# Swapping nanobody residues against a Cytophagales FeS-binding protein

Target, an FeS-binding protein from Cytophagales (possibly one domain of it): MENKNLRIRINLDRSFHADDLKLRYTLVDTIEDRGIGEVWEEGMGDGYLELNVELDYSEEKVQEINSILASLGLKESTELFLEELE

Starting nanobody: QVQLVETGGGLVQAGGSLRLSCAASGNISSFFRLGWYRQAPGKQRELVAAIYGVDITSYADSVQGRFTISRDNAKNAVYLQMNSLTPEDTAVYFCNARDTYFGLSSRAEQYWGQGTQVTVSS

Co-folded model of the target and the binder:
């Protein structure tokens, strides 16, 4: 098991709305409440939301994140990038 | 500004069930996260269960499969159904809500109830 960064990029295919903040907060809290990892950076730009999660990597944790994204209707709009910590 | 009041605690024998209720003075549909925490004597407060909408939930490992969080927006209430109780579940249980409406920070606003005692006898 290895400590890594998981970058989660959510493409909204539209301009950002204030209600999208609730989406980001739900993701952050669910990830931390379930012990998947620690969210250390949150961002957004034109048409996207992004999270950076420090976690002890396993396929099970990625599958759980995918399940959360699916529950929010976001699985097909989200890209996951697994990155080494420096 | 928002008040949360827990009810339904009490004394129960091991193996029994309790249902906790949390009544809110504000509209609970505006909160992005509603939850139950507990604190046993000499221990830190810990998350028991959280709900983030109609169908997303999280549970502590020690209660998974025994406890169920739910909400009823029409009654403006949050519930915790607790089954198969053991003495290790003995604690004060607190209702918690998180909201972004009233803060400058995305995570600034939390509201807590006063707590309700649950005692599970062996």

The site is mostly helical, running from target Ala18 to Arg34 and taking in Ile68, Ser71, Leu72 and the strand residue Glu42. Numbering is sequential along each chain, without an antibody scheme.

All structures and outcomes here are computed, not measured. Each candidate carries swaps in the nanobody and is compared with the parent, the best design so far.

## 1. T100L

Q: Is T100L positive, negative or null for predicted affinity?

A: Null, most likely. In CDR3, Thr100 rests against target Tyr25. The larger, nonpolar leucine also reaches target Leu21 and Lys22, but the extra contact brings no clear gain, so threonine stays.

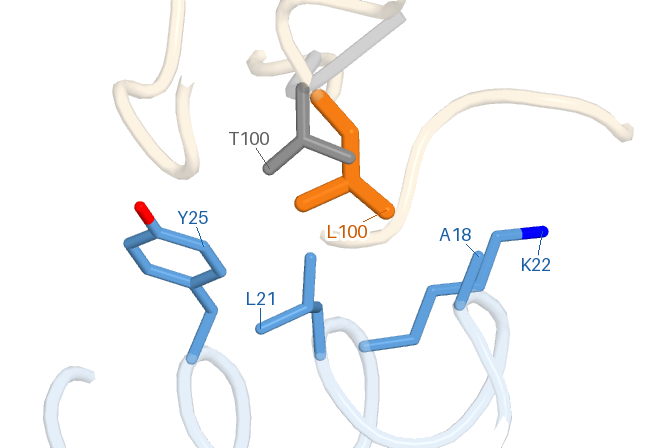
T100L beside target Ala18, Leu21, Lys22 and Tyr25, with the old side chain gray, the new one orange and target residues blue. The close-ups each come from a single predicted structure, whose polar contacts are dashed; the text goes by what most predictions agree on, which may be fewer bonds.

## 2. Y52L

Q: Is the Y52L candidate predicted to bind better than the parent?

A: No, far more poorly. Tyr52 in CDR2 lies against target Thr26, Asp29 and Thr30 and hydrogen-bonds to target Asp33. Leucine has neither ring nor hydroxyl, which may explain why the candidate has no reliable binding pose. Tyrosine stays.

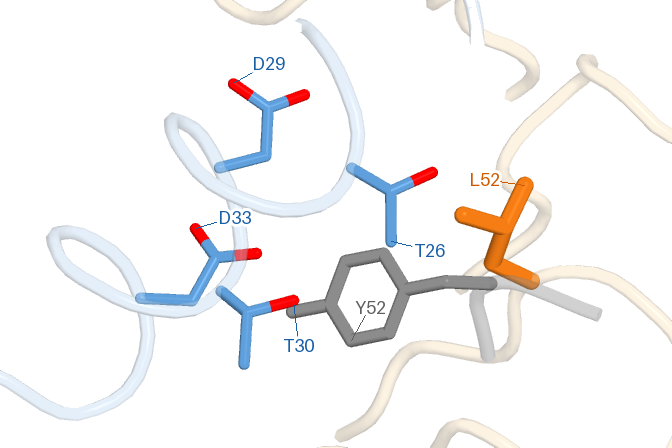
Y52L, laid onto the parent's pose, with target Thr26, Asp29, Thr30 and Asp33.

## 3. I56W

Q: Is I56W bad news for predicted binding?

A: Yes, it is. Ile56 in CDR2 nestles against target Ser71 and Leu72. With tryptophan, the nanobody cannot be placed with confidence, perhaps because the rigid double ring is too bulky here. The swap is dropped.

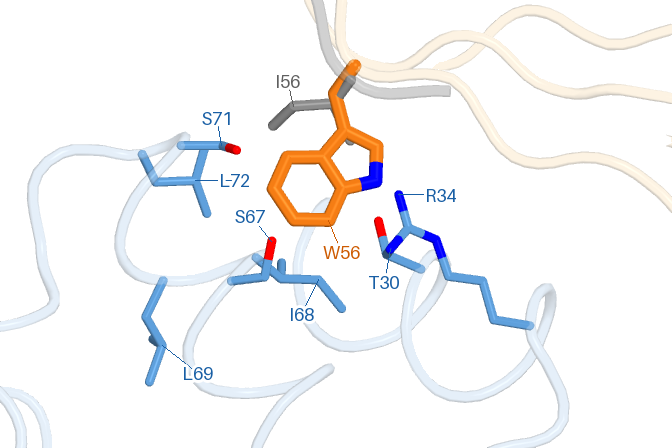
I56W, overlaid on the parent's pose, near target Thr30, Arg34, Ile68, Ser71 and Leu72.

## 4. Y52H and S58N

Q: How do Y52H and S58N together look for binding?

A: Poor; predicted binding deteriorates. In the parent's CDR2, Tyr52 hydrogen-bonds to target Asp33, and Ser58 to target Arg34. Both replacements are polar but differ in reach, and no dependable pose emerges. Neither can be blamed separately, and neither is kept.

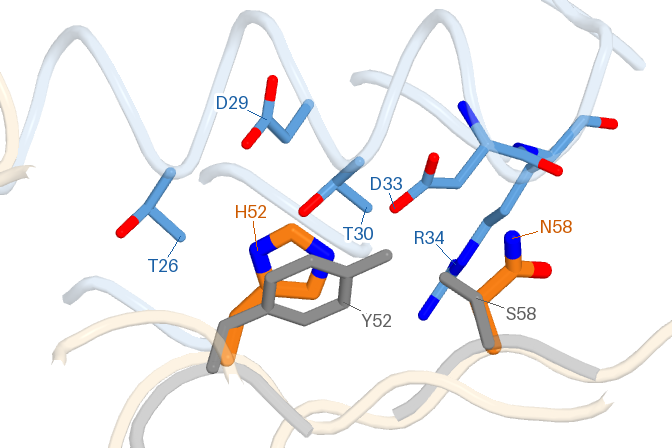
Y52H and S58N, laid onto the parent's pose, with target Thr26, Asp29, Thr30, Asp33 and Arg34.

## 5. F32Y and S58T

Q: Where does the candidate with F32Y and S58T stand relative to the parent?

A: Far ahead in predicted binding. Phe32 in CDR1 touches only target Tyr25, whereas tyrosine also meets Lys22, Thr26 and Asp29, hydrogen-bonding to the last. Thr58 keeps the hydrogen bond to target Arg34 and, with its added methyl, packs against target Asp33 and Arg34.

CDR3 gains contact with target Leu21 and Tyr25, while nanobody Arg33 loses its salt bridge to target Asp29. Either swap or both could drive the gain, and both enter the parent.

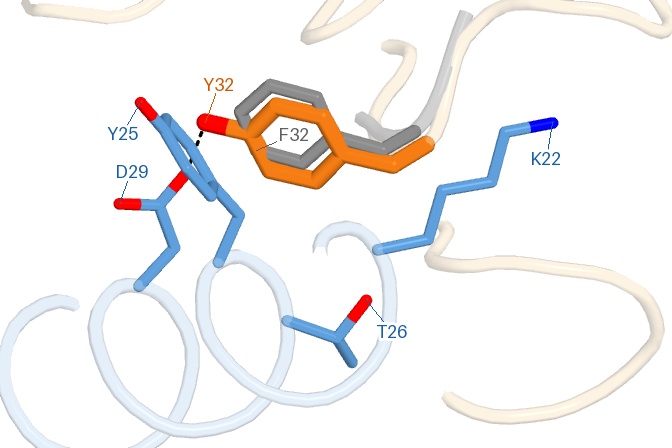
F32Y with target Lys22, Tyr25, Thr26 and Asp29.

## 6. R33L

Q: Does R33L rate as positive, negative or null for affinity?

A: Strongly negative, by prediction. Nanobody Arg33 in CDR1 forms a salt bridge with target Asp33. Leucine still touches target Asp29 but brings no charge to this acidic patch, the likely problem. Nanobody Arg98 picks up a bridge to Asp33, apparently without compensating. Arginine stays.

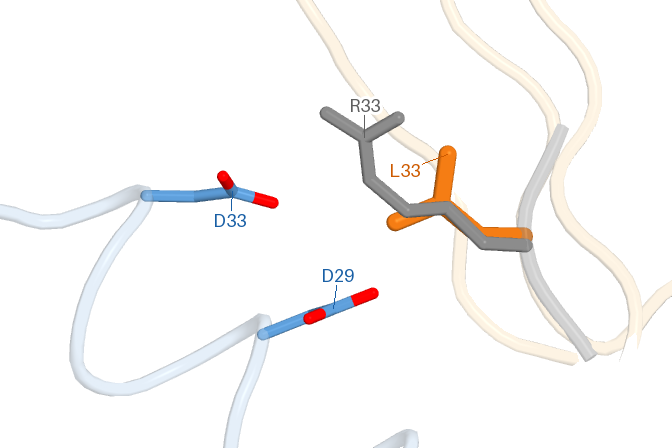
R33L with target Asp29 and Asp33.

## 7. T100V

Q: Is the T100V candidate a better binder than the parent?

A: Yes, it is predicted to be. Thr100 by now touches target Leu21 and Tyr25. Valine, similar in shape but nonpolar, adds target Lys22, and nanobody Phe102 gains contact with Leu21. Greasy packing may help, although leucine reached the same residues in an earlier parent without benefit. Val100 is carried forward.

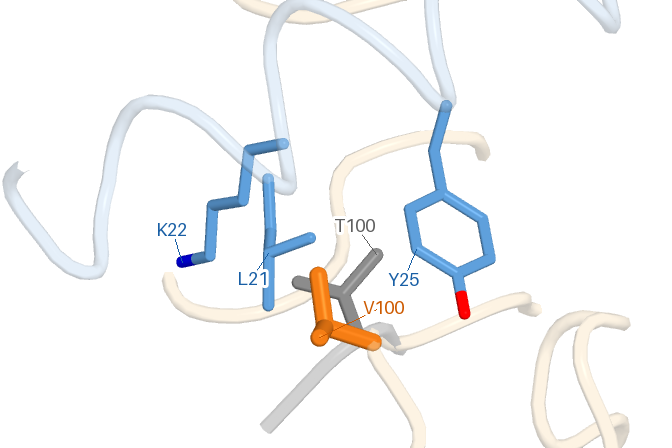
T100V with target Leu21, Lys22 and Tyr25.

## 8. G53I

Q: Is G53I bad news for binding?

A: No, the prediction is good news. Gly53 in CDR2 makes no lasting target contact. Isoleucine reaches target Leu23, Thr26 and Leu72, plausibly filling a vacant hydrophobic spot. The salt bridge from nanobody Arg33 to target Asp29 also returns. Ile53 joins the parent.

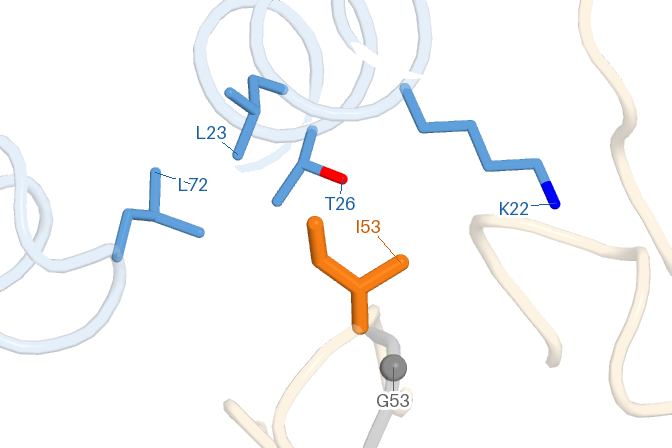
G53I with target Lys22, Leu23, Thr26 and Leu72.

## 9. S30P and T58V

Q: How does the pair S30P and T58V look for binding?

A: Very poor; predicted binding drops sharply. Proline in CDR1 preserves Ser30's backbone hydrogen bond to target Lys22. Valine still packs against target Asp33 and Arg34 but, lacking a hydroxyl, loses the hydrogen bond to Arg34.

Other contacts shift, and nanobody Ile53 leaves target Leu23. The missing hydroxyl or proline's rigidity could be responsible; both swaps are dropped.

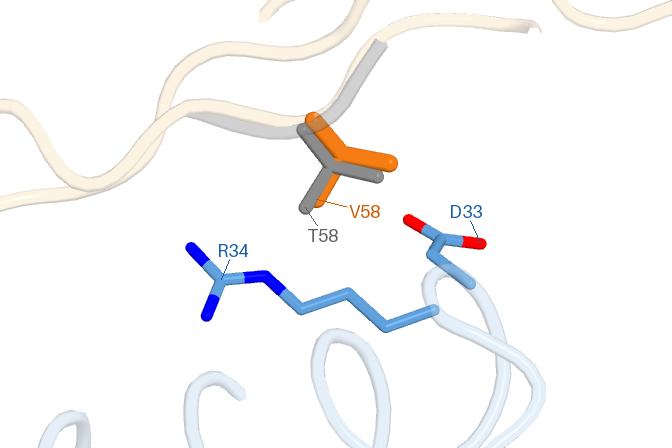
T58V with target Asp33 and Arg34.

## 10. F102L

Q: Where does F102L stand relative to the parent?

A: About level in predicted binding. Phe102 in CDR3 leans on target Ala18 and Leu21, while leucine finds no steady partner. Nanobody Tyr101 also loses a backbone hydrogen bond to target Tyr25. These contacts seem dispensable, but the parent is unchanged.

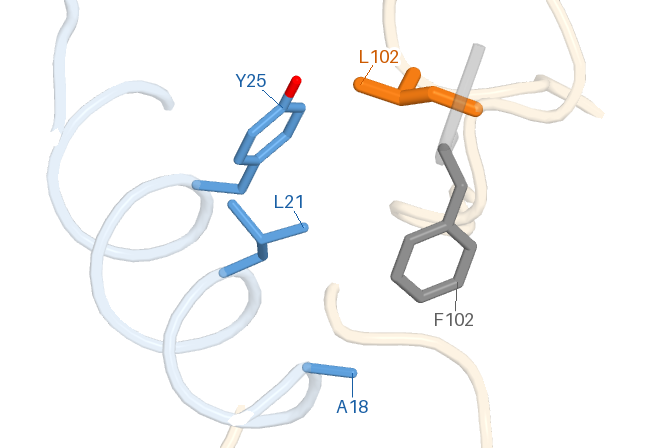
F102L with target Ala18, Leu21 and Tyr25.

## 11. V100L

Q: Is V100L positive, negative or null for predicted affinity?

A: Null, most likely. Both side chains touch target Leu21, Lys22 and Tyr25, though Tyr101's backbone bond again disappears. Leucine has now matched both threonine and valine in different parents, suggesting a tolerant position. Valine stays.

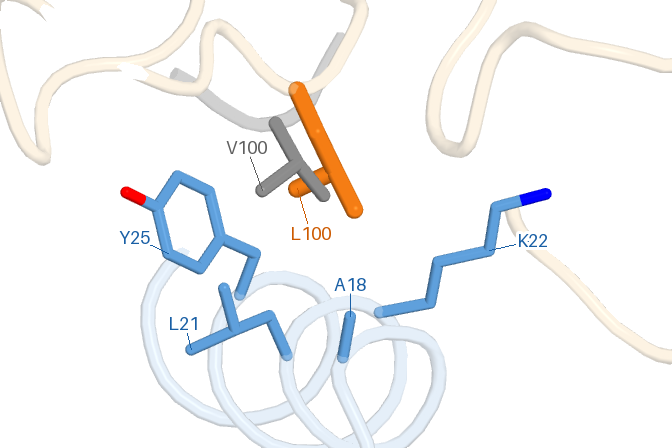
V100L with target Ala18, Leu21, Lys22 and Tyr25.

## 12. I28T

Q: Does the I28T candidate bind better than the parent?

A: No, they are predicted to be on par. Neither residue at this CDR1 position steadily touches the target. The backbone hydrogen bond to target Lys22 simply passes from nanobody Ser30 to Ser29. Isoleucine stays.

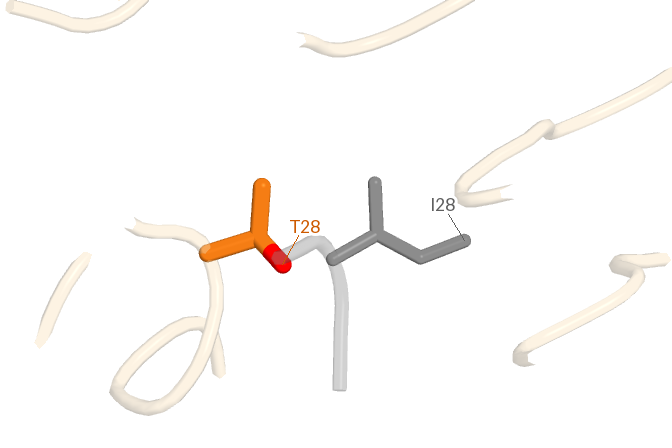
I28T, with no target residue close enough to be drawn.

## 13. R107Y

Q: Is R107Y bad news for predicted binding?

A: No, neither good nor bad. Arginine and tyrosine at this CDR3 position both merely graze target Tyr25, so trading charge for a ring probably matters little. Tyr101's backbone bond is again lost without evident cost. The swap is not kept.

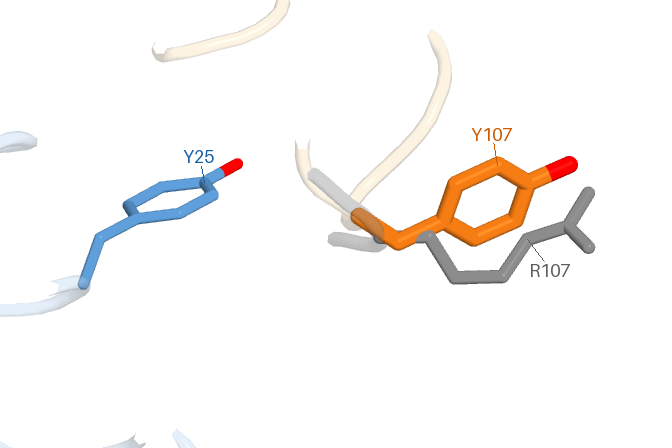
R107Y with target Tyr25.

## 14. I56M

Q: How does I56M look for binding?

A: Unremarkable, with predicted binding about unchanged. Methionine keeps the contacts with target Ser71 and Leu72 and adds Thr30 and Ile68, while nanobody Arg33 loses its bridge to target Asp29 and Tyr52 its packing there. A flexible chain seems to fit where tryptophan does not, but isoleucine stays.

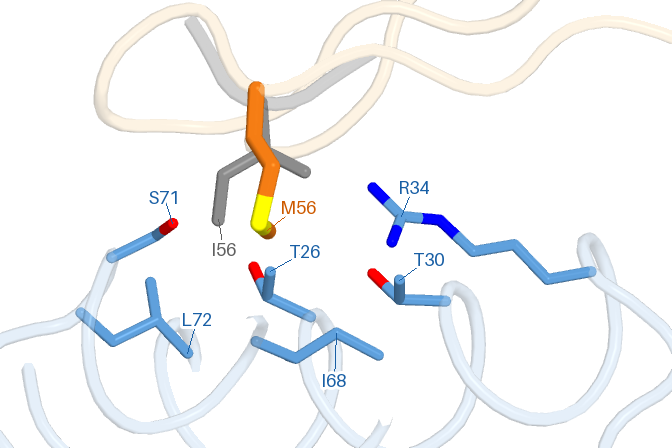
I56M with target Thr26, Thr30, Arg34, Ile68, Ser71 and Leu72.

## 15. Y32K

Q: Where does Y32K stand relative to the parent?

A: Far behind in predicted binding. Lysine forms a salt bridge with target Asp29, but of the residues Tyr32 packs against, it retains only target Tyr25. Nanobody Ser30, Arg33 and Val100 lose contacts too. Charge apparently cannot replace the broad ring, so tyrosine stays.

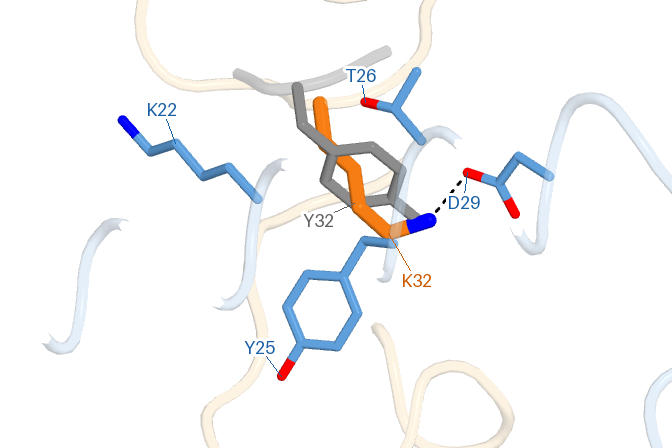
Y32K with target Lys22, Tyr25, Thr26 and Asp29.

## 16. I53Y

Q: Does I53Y rate as positive, negative or null for predicted affinity?

A: Negative, most likely. Tyrosine abandons isoleucine's contacts with target Leu23, Thr26 and Leu72 and touches Lys22 instead. The ring is probably too large for that hydrophobic spot, and Ile53 stays.

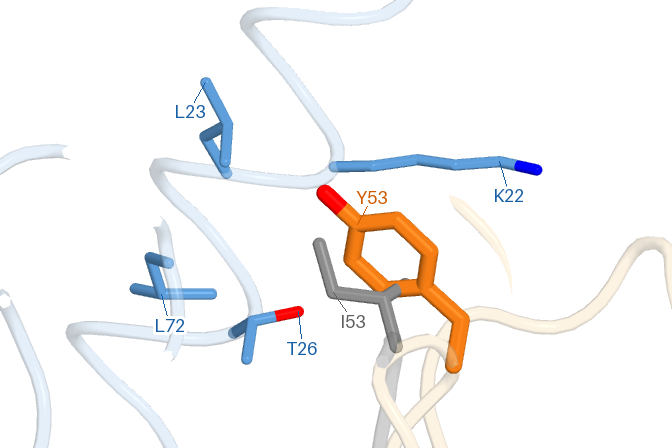
I53Y with target Lys22, Leu23, Thr26 and Leu72.

## 17. S30G and Y52F

Q: Is the candidate with S30G and Y52F a better binder than the parent?

A: No, it is predicted to be much poorer. Glycine keeps the backbone bond to target Lys22. Phenylalanine still meets target Thr26 and Asp29 but loses Thr30 and the hydrogen bond to Asp33. Nanobody Ile53 and Arg33 also lose contacts. The missing hydroxyl is a plausible cause, though glycine's flexibility cannot be excluded. Neither swap is kept.

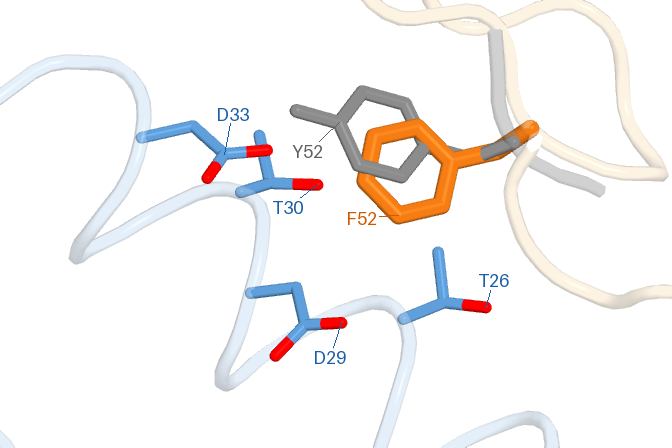
Y52F with target Thr26, Asp29, Thr30 and Asp33.

## What this target wants

The best design carries F32Y, G53I, S58T and T100V, with a confidently modelled interface and predicted binding far better than the start.

Final nanobody: QVQLVETGGGLVQAGGSLRLSCAASGNISSFYRLGWYRQAPGKQRELVAAIYIVDITTYADSVQGRFTISRDNAKNAVYLQMNSLTPEDTAVYFCNARDVYFGLSSRAEQYWGQGTQVTVSS

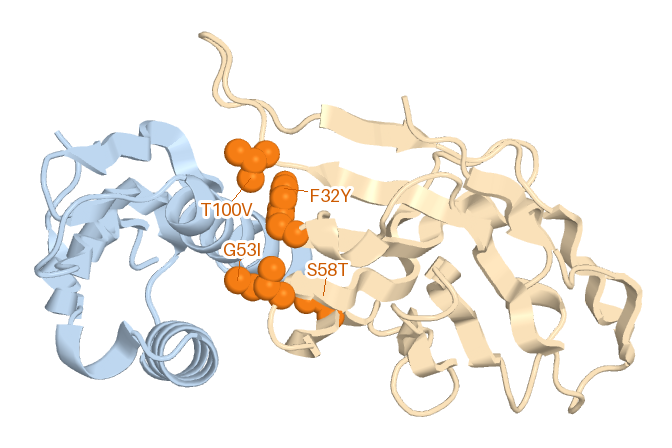
The final complex, target pale blue and nanobody pale orange, with side chains that differ from the start as orange spheres.

The predictions favor an interface built around target Asp29, Asp33 and Arg34. On the nanobody, that means tyrosines at 32 and 52 for packing and hydrogen bonds, arginine at 33 for salt bridges, and probably a small hydroxyl-bearing residue such as threonine at 58, although that position never changes alone.

Around this core, they favor moderately sized nonpolar side chains: isoleucine at 53 against target Leu23 and Leu72, isoleucine or methionine at 56, and valine or leucine at 100 against target Leu21 and Tyr25. Nanobody positions 28, 102 and 107 tolerate the swaps tried.

They argue against bulky rings at 53 and 56, lysine at 32, removing the charge at 33 and replacing Tyr52. Extra contacts alone do not ensure better predicted binding.